# Fitting a minibinder to a helical bacterial protein

A tyrosine sits in the middle of this binding site, with leucines, phenylalanines and charged side chains on the helices around it. The target is a putative bacterial transcriptional regulator with C-terminal CBS domains, possibly represented here by a single domain.

Target sequence: MSIAFEKLKARLLANPKVKAEYDALAPEFEIAAELLRARLRAGLSQAELAARMGTSQSTIARLENGQTLPSTKTLLRFAEATGSKMHVRLSAA

The starting design, a helical minibinder of 85 residues: SEEEAEAEEAQLSEEERKALREEANAIAAKIKERLEKMTLEEAVELLKELIERVEYVEKHGSAASRVVARRVAVMALKHIEGIFN

Structure prediction before any mutation:
């Protein structure tokens, strides 16, 4: 990332209430970012992906916005529909 | 004052907090769509605007506006990291 971005990130996270929000949302957002990238890589709209998965476009939107934490089953279905493979890693904090 | 603002924010009910998170999520969803079409330089400028909004509402905003603005800025920050990292 650019130096300008890193300075803005540090400026924002200096606020303790913002930092708390950032830390509390990290897992949902990491998953959401990967799901978005997988859909974009596949060249699919949210509606097209929803059709492949047998779900609604709003469900895809909520997953991609980090509004819900998906089940492992949902992650696998998302991966299959986008031609992606799922790998899970838990690292030390 | 910061103490008065903190006390006001602390009095938000869980139902109110949930509604504010949902509002922030909806706003952030639209911002994320915009970010997907931006260069990094454009995304950095948008993030700067969101940060300035947070700083403004910390000083002058309601408890509701502070909760929403913080969450929107965080969601945008993480989304930029996801697109451009």
């Amino acid at each position: 990332m650019s130096i300008a971005f890193e300075k803005l990130k540090a400026r924002l996270l200096a606020n303790p209430k913002v930092k708390a929000e950032y830390d509390a949302l990290a897992p949902e957002f990491e998953i959401a970012a990967e799901l978005l990238r997988a859909r974009l890589r596949a060249g699919l709209s949210q509606a097209e992906l929803a059709a492949r998965m047998g779900t609604s476009q709003s469900t895809i939107a909520r997953l991609e916005n980090g509004q819900t934490l998906p089940s492992t089953k949902t992650l696998l279905r998302f991966a299959e529909a986008t031609g992606s493979k799922m790998h899970v890693r838990l690292s030390a904090a | 004052s910061e103490e008065e603002a903190e006390a006001e924010e602390a009095q938000l009910s869980e139902e109110e907090r949930k509604a504010l998170r949902e509002e922030a999520n909806a706003i952030a969803a639209k911002i994320k769509e915009r970010l997907e079409k931006m260069t990094l330089e454009e995304a950095v400028e948008l993030l700067k605007e969101l940060i300035e909004r947070v700083e403004y509402v910390e000083k002058h905003g309601s408890a509701a506006s502070r909760v929403v603005a913080r969450r929107v800025a965080v969601m945008a920050l993480k989304h930029i990291e996801g697109i451009f990292n």

Every structure and binding effect described here is computed, not measured. Each design makes substitutions in the current lead, the best binder so far.

## The aromatic center and the target's first helix

In the binder's fourth helix, Met75 touches target Phe29, and Lys78 touches target Tyr22 and Phe29. Does binding rise after M75Q and K78Y? Yes, it is predicted to rise, and both are carried forward. Gln75 stays against Phe29, while Tyr78 hydrogen-bonds to the backbone of Tyr22 and spreads over that residue and target Ala26, Phe29 and Glu30. The ring plausibly suits this broad surface, though the two substitutions are not tested separately.

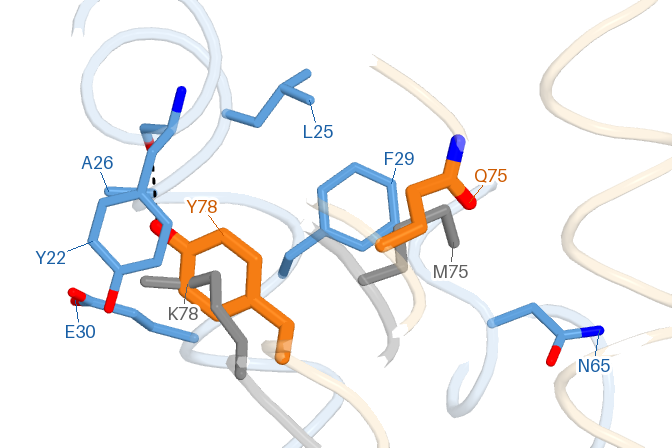
K78Y and M75Q, with old side chains gray and new ones orange, beside target Tyr22, Ala26, Phe29 and Glu30 in blue. Only one of the repeated predictions is pictured each time, with dashes for its possible hydrogen bonds; the text counts only contacts that most of the models share.

Binder Leu47, in the third helix, rests on target Phe5 and Leu8. Does L47F strengthen or weaken the complex? It strengthens the modelled complex and joins the current lead. Phenylalanine keeps both contacts and reaches target Lys9 and Leu12, probably filling this largely nonpolar patch more completely.

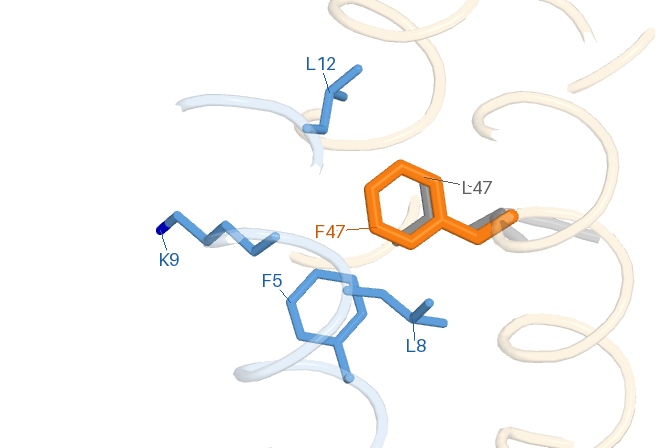
L47F among target Phe5, Leu8, Lys9 and Leu12.

Binder Lys32 hydrogen-bonds to target Asn65, Ile51 meets target Leu8, Arg11 and Leu12, and Ile80 meets target Phe5. How would you describe the impact of K32V, I51Q and I80F on binding? Negative, the prediction says. Val32 loses the hydrogen bond and Gln51 loses Leu8, while Phe80 stays on Phe5. Either loss could be responsible.

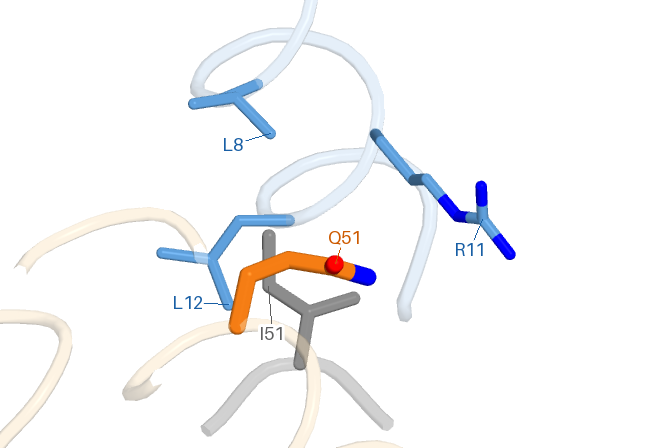
I51Q beside target Leu8, Arg11 and Leu12.

## The polar rim and the leucine patch

Binder Ala29 grazes target Asn65 and Gln67, Glu58 hydrogen-bonds to target Asn15, and Ala73 sits on target Leu12. Does binding rise after A29R, E58K and A73F? No, predicted binding falls. Arg29 gains a hydrogen bond to Gln67, but Lys58 gives up the one to Asn15. Phe73 finds no new partner and may crowd its neighbors.

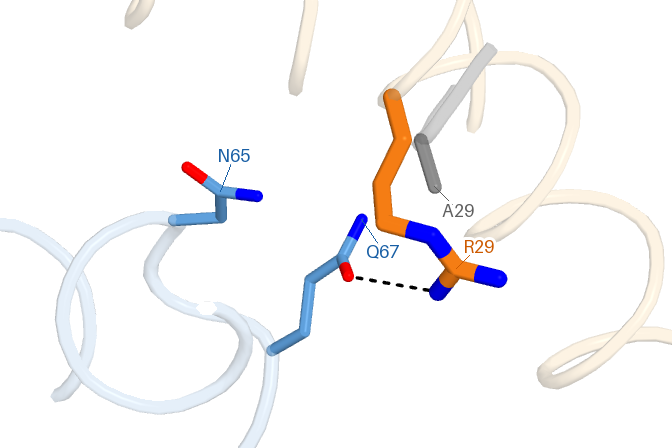
A29R near target Asn65 and Gln67.

Binder Glu9 touches target Lys17, Gln75 contacts target Phe29 and Gln67, and Leu77 nestles among target Phe5, Lys9, Leu13 and Tyr22. Do E9Q, Q75N and L77E strengthen or weaken the complex? They are predicted to weaken it. Gln9 loses steady contact and Asn75 keeps only Phe29. Glu77 forms a salt bridge with Lys9 and a hydrogen bond with Tyr22, but these may not repay the cost of burying a charge.

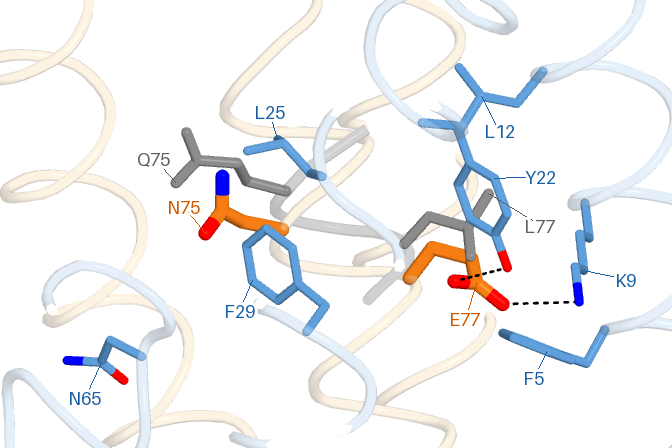
L77E and Q75N with target Phe5, Lys9, Tyr22 and Phe29.

Binder Lys48 leans on target Leu8. What impact does K48Q have? A negligible one in the model, so the current lead stands. Glutamine touches Leu8 too, suggesting that this contact needs only the side chain's carbon stem.

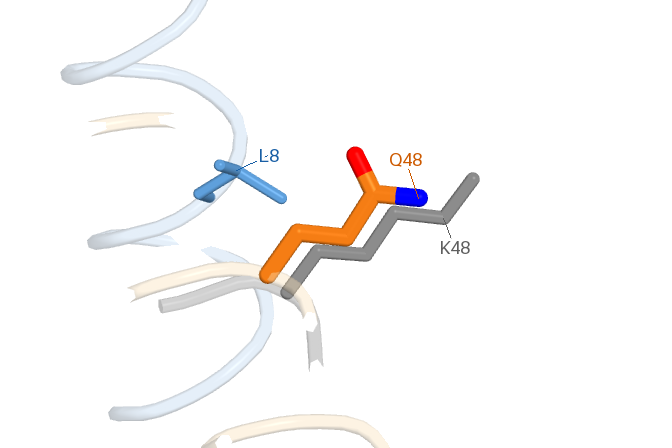
K48Q beside target Leu8.

## Along the binder's fourth helix

Binder Val74 lies against target Glu21 and Tyr22, and Glu9 against target Lys17. Does binding rise after E9Q and V74P? No, it is expected to fall. Gln9 again disengages, and Pro74 trades Glu21 for target Val18. Proline lacks the backbone hydrogen that helices rely on, so it may distort this one.

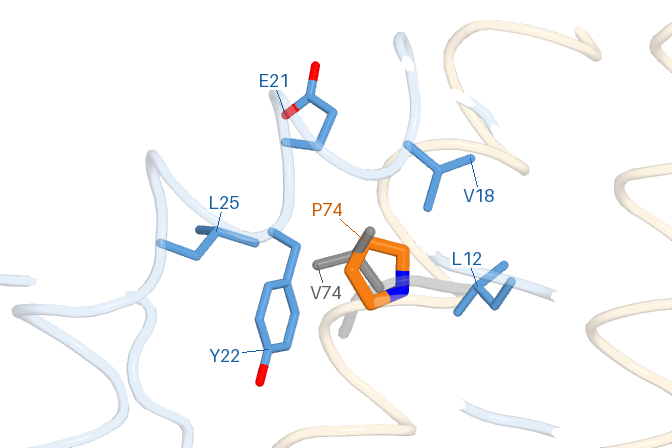
V74P near target Val18, Glu21 and Tyr22.

Binder Ala73 touches target Leu12, while Glu81 touches target Phe5 and forms a salt bridge with target Lys9. Do A73Y and E81K strengthen or weaken the complex? They weaken the computed complex. Tyr73 hardly meets Leu12, and Lys81, despite a hydrogen bond to target Tyr22, puts a positive charge beside Lys9. Poor fit and repulsion are both plausible causes.

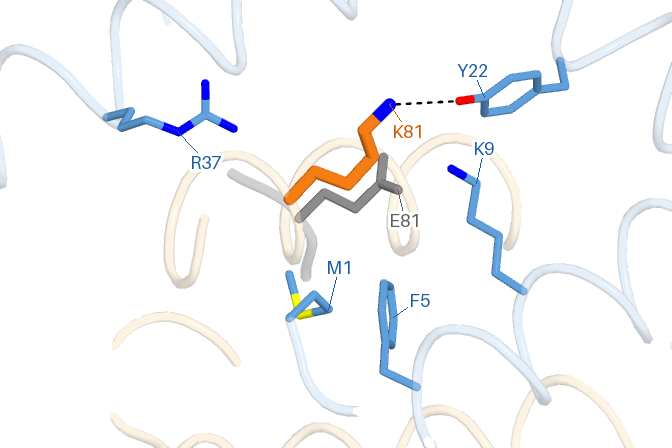
E81K with target Phe5, Lys9, Tyr22 and Arg37.

Binder Ala29 skims target Asn65 and Gln67, Lys48 meets target Leu8, and Val74 meets target Glu21 and Tyr22. How would you judge the impact of A29S, K48Y and V74K? Strongly negative, by prediction. Ser29 remains marginal, Tyr48 keeps Leu8, and Lys74 adds target Val18, while binder Lys32 loses Asn65. A partly buried charge at position 74 is a reasonable suspect, though it is not isolated here.

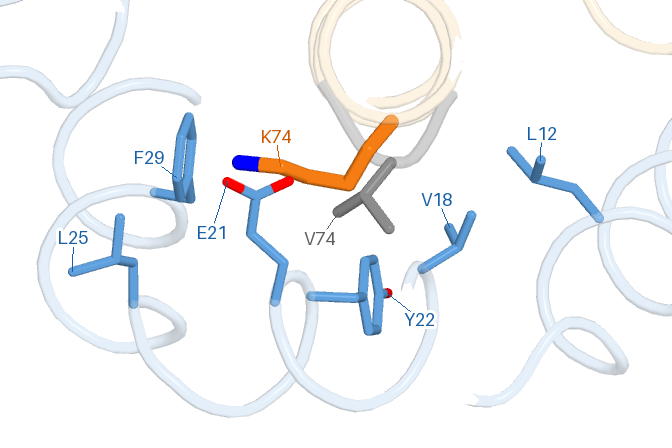
V74K among target Val18, Glu21, Tyr22 and Leu25.

Binder Arg71 forms a salt bridge with target Glu21 and touches target Leu25. Does binding rise after R71K? No, predicted binding stays flat, and arginine is retained. Lysine preserves the salt bridge and loses Leu25, apparently a minor contact.

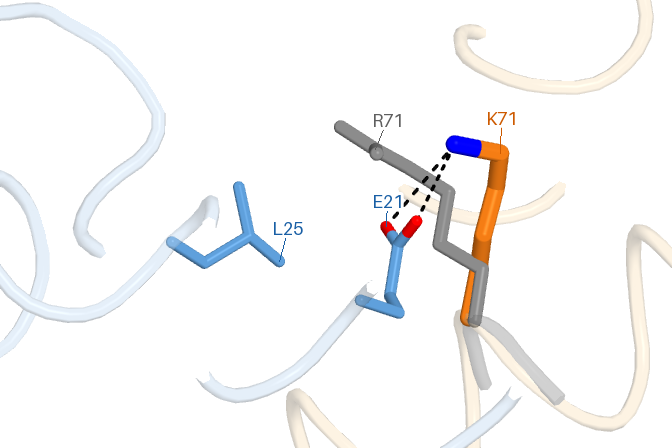
R71K beside target Glu21 and Leu25.

Return to binder Val74, against target Glu21 and Tyr22. Does V74Y strengthen or weaken the complex? It does neither in the model, so valine stays. Tyrosine adds target Val18 and Leu25 and hydrogen-bonds to Glu21, but binder Arg71 loses its packing there, so the changes may cancel.

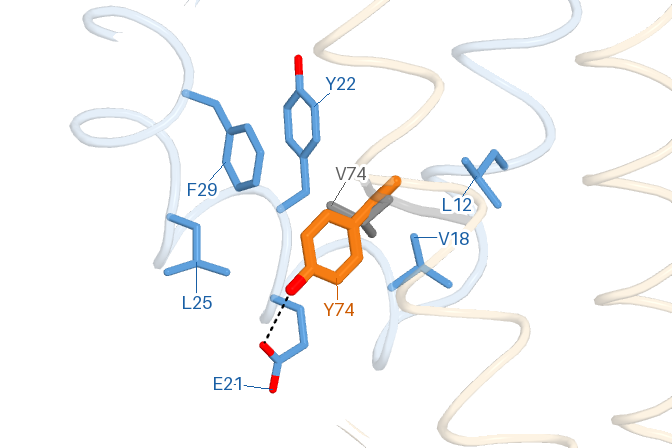
V74Y with target Val18, Glu21, Tyr22 and Leu25.

## The two flanks of the site

Binder His79 sits against target Phe29 and Asn65. What is the impact of H79L? Negative, according to the computation. Leucine leaves both partners and only brushes target Leu36 and Glu64, suggesting that a flat ring fits here better than a branched chain.

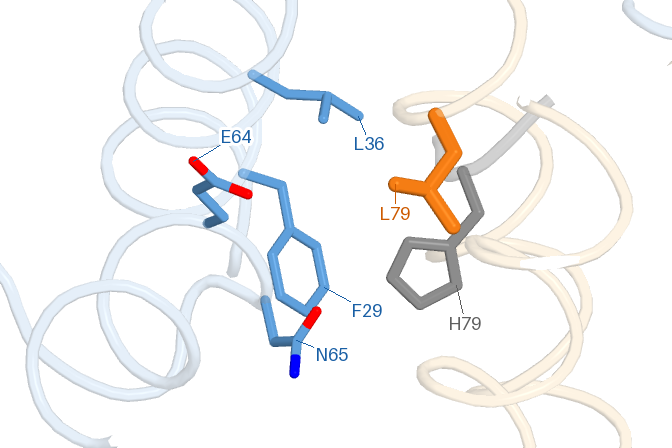
H79L near target Phe29, Leu36, Glu64 and Asn65.

Binder Val44 touches target Phe5, Lys48 touches target Leu8, and His79 touches target Phe29 and Asn65. Does binding rise after V44T, K48E and H79F? Yes, predicted binding rises, and this design becomes the current lead. Thr44 shifts to target Ala4, Glu48 keeps Leu8 and adds a salt bridge with target Arg11, and Phe79 holds both of histidine's partners. The charge pair or the more hydrophobic ring could help, but their effects are not separated.

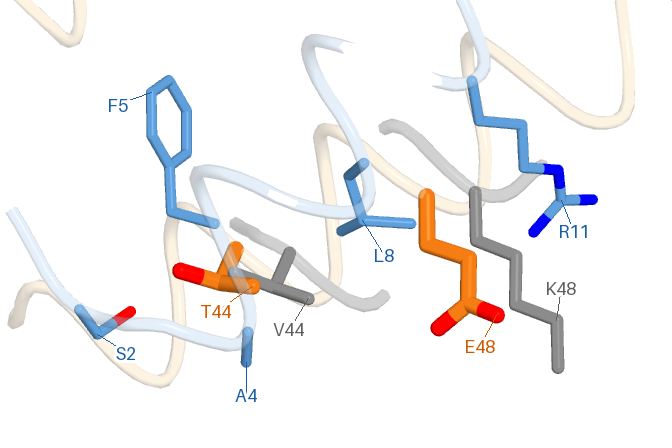
V44T and K48E with target Ala4, Phe5, Leu8 and Arg11.

Binder Lys32, in the second helix, now touches target Leu36 and forms a salt bridge with target Glu64, though it lies near target Arg39. Does K32I strengthen or weaken the complex? It greatly weakens the modelled complex. Isoleucine scarcely reaches target Asn65, and binder Phe79 slips off target Phe29 and Asn65. As valine also suggested, this polar flank seems to need a long side chain with a polar tip.

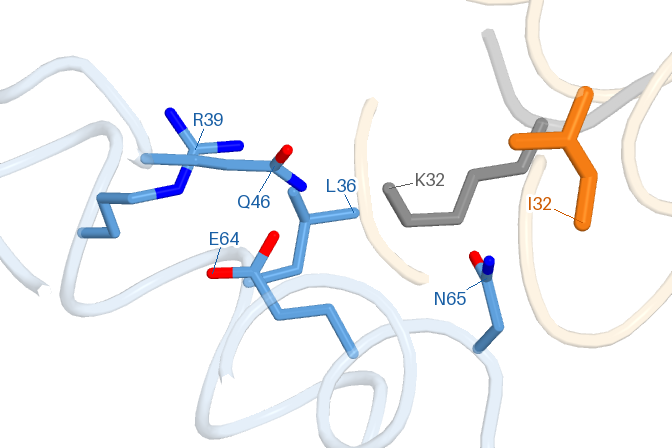
K32I near target Leu36, Arg39, Glu64 and Asn65.

## The central surface and its salt bridges

Binder Tyr78 covers the target from Tyr22 to Glu30, while Gly82 lightly touches target Ala33 and Arg37. How would you describe the impact of Y78S and G82A? The predicted impact is negative. Ala82 settles against target Ala33 and Leu36, but Ser78 makes no lasting contact. An added methyl group probably cannot make up for a lost ring.

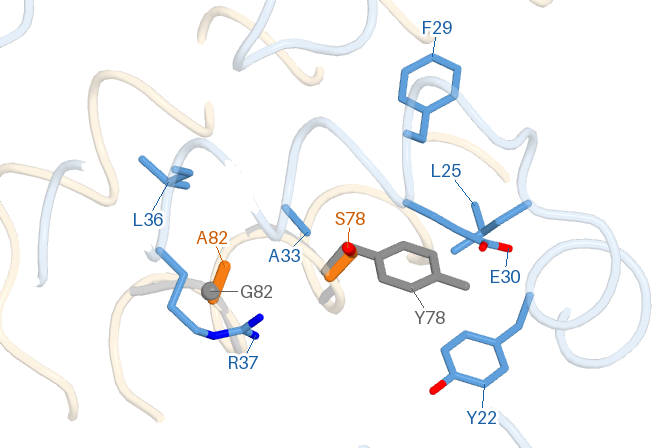
Y78S and G82A with target Tyr22, Phe29, Ala33 and Leu36.

Binder Arg71 still pairs with target Glu21 and touches target Leu25. Does binding rise after R71H? No, computed binding falls. The shorter histidine exchanges the salt bridge for a hydrogen bond and misses Leu25, while binder Asn85 loses target Met1 and Arg37. The contacts do not settle which change matters.

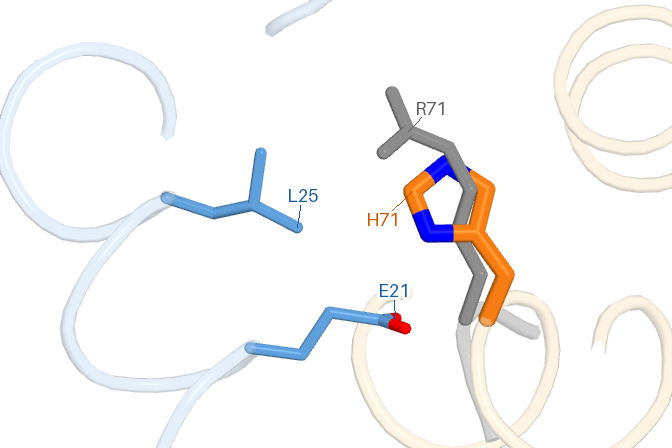
R71H beside target Glu21 and Leu25.

Binder Glu48 touches target Leu8 and pairs with target Arg11. Does E48I strengthen or weaken the complex? Neither, by prediction, so glutamate stays. Isoleucine keeps Leu8 without the salt bridge, which suggests that this bridge contributes little to the earlier gain.

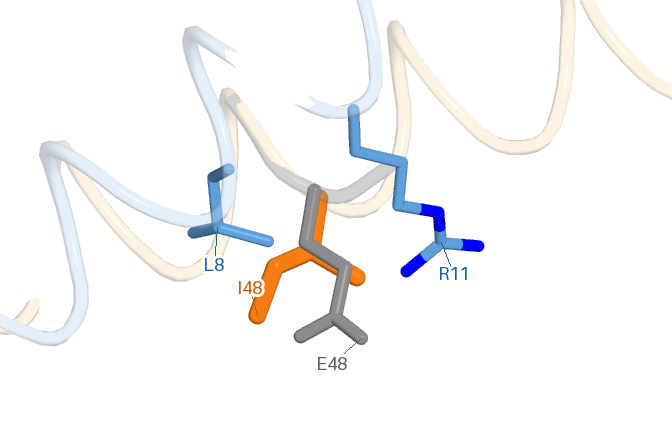
E48I beside target Leu8 and Arg11.

Binder Arg71 contacts target Glu21 and Leu25, Ile80 contacts target Phe5, and Glu81 contacts target Phe5, Lys9 and Arg37. What impact do R71V, I80A and E81G have? A negligible one in the prediction, and the current lead stands. Val71 still meets Glu21, Ala80 meets Phe5, and Gly81 keeps a backbone hydrogen bond to Arg37. The lost salt bridges to Glu21 and Lys9 may be dispensable, or new packing by binder Leu40 on target Met1, Ser2 and Phe5 may compensate.

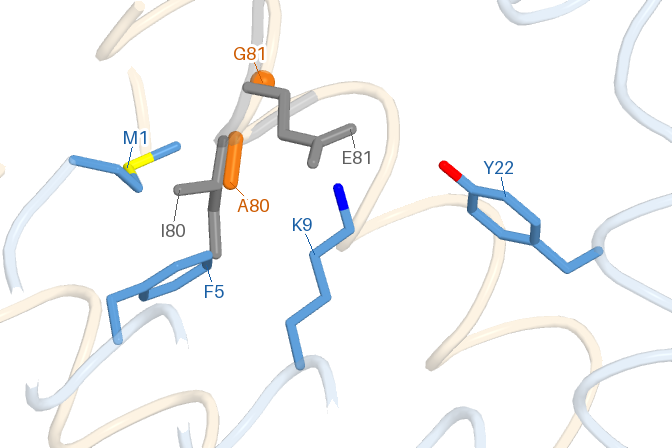
E81G and I80A with target Met1, Phe5, Lys9 and Tyr22.

## The whole interface

The best design carries V44T, L47F, K48E, M75Q, K78Y and H79F. It is predicted to bind far better than the start, with a confidently modelled interface.

Its sequence: SEEEAEAEEAQLSEEERKALREEANAIAAKIKERLEKMTLEEATELFEELIERVEYVEKHGSAASRVVARRVAVQALYFIEGIFN

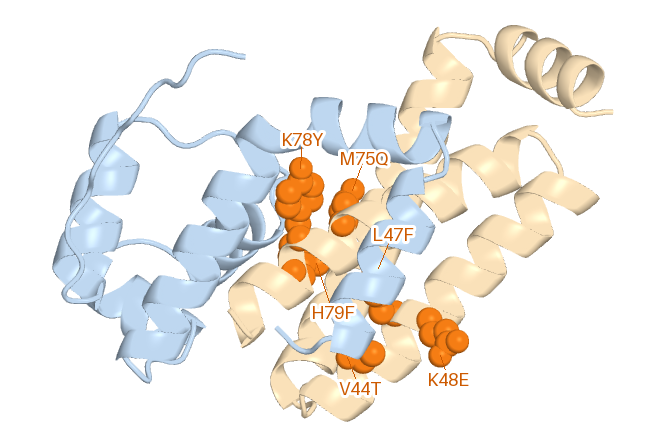
The final complex, with the target pale blue, the binder pale orange and the substituted side chains as orange spheres.

What does this target want from a binder? The predictions favor aromatic rings: binder Phe47 on the patch around target Phe5, Leu8 and Leu12, Tyr78 across target Tyr22 and Phe29, and Phe79 against target Phe29 and Asn65. Of these, only Phe47 shows its benefit as a single substitution. They also favor keeping the long, charged binder Lys32 near target Glu64 and Asn65. Less directly, they support nonpolar residues at binder positions 51, 74 and 77 and a small one at 73.

Binder position 48 tolerates varied chemistry, and position 71 accepts lysine but fares worse with histidine. The predictions disfavor branched nonpolar side chains at 32 and 79. Judging from combined substitutions, they also disfavor serine at 78, proline at 74, a charge at 74 or 77, and a positive charge at 81 facing target Lys9.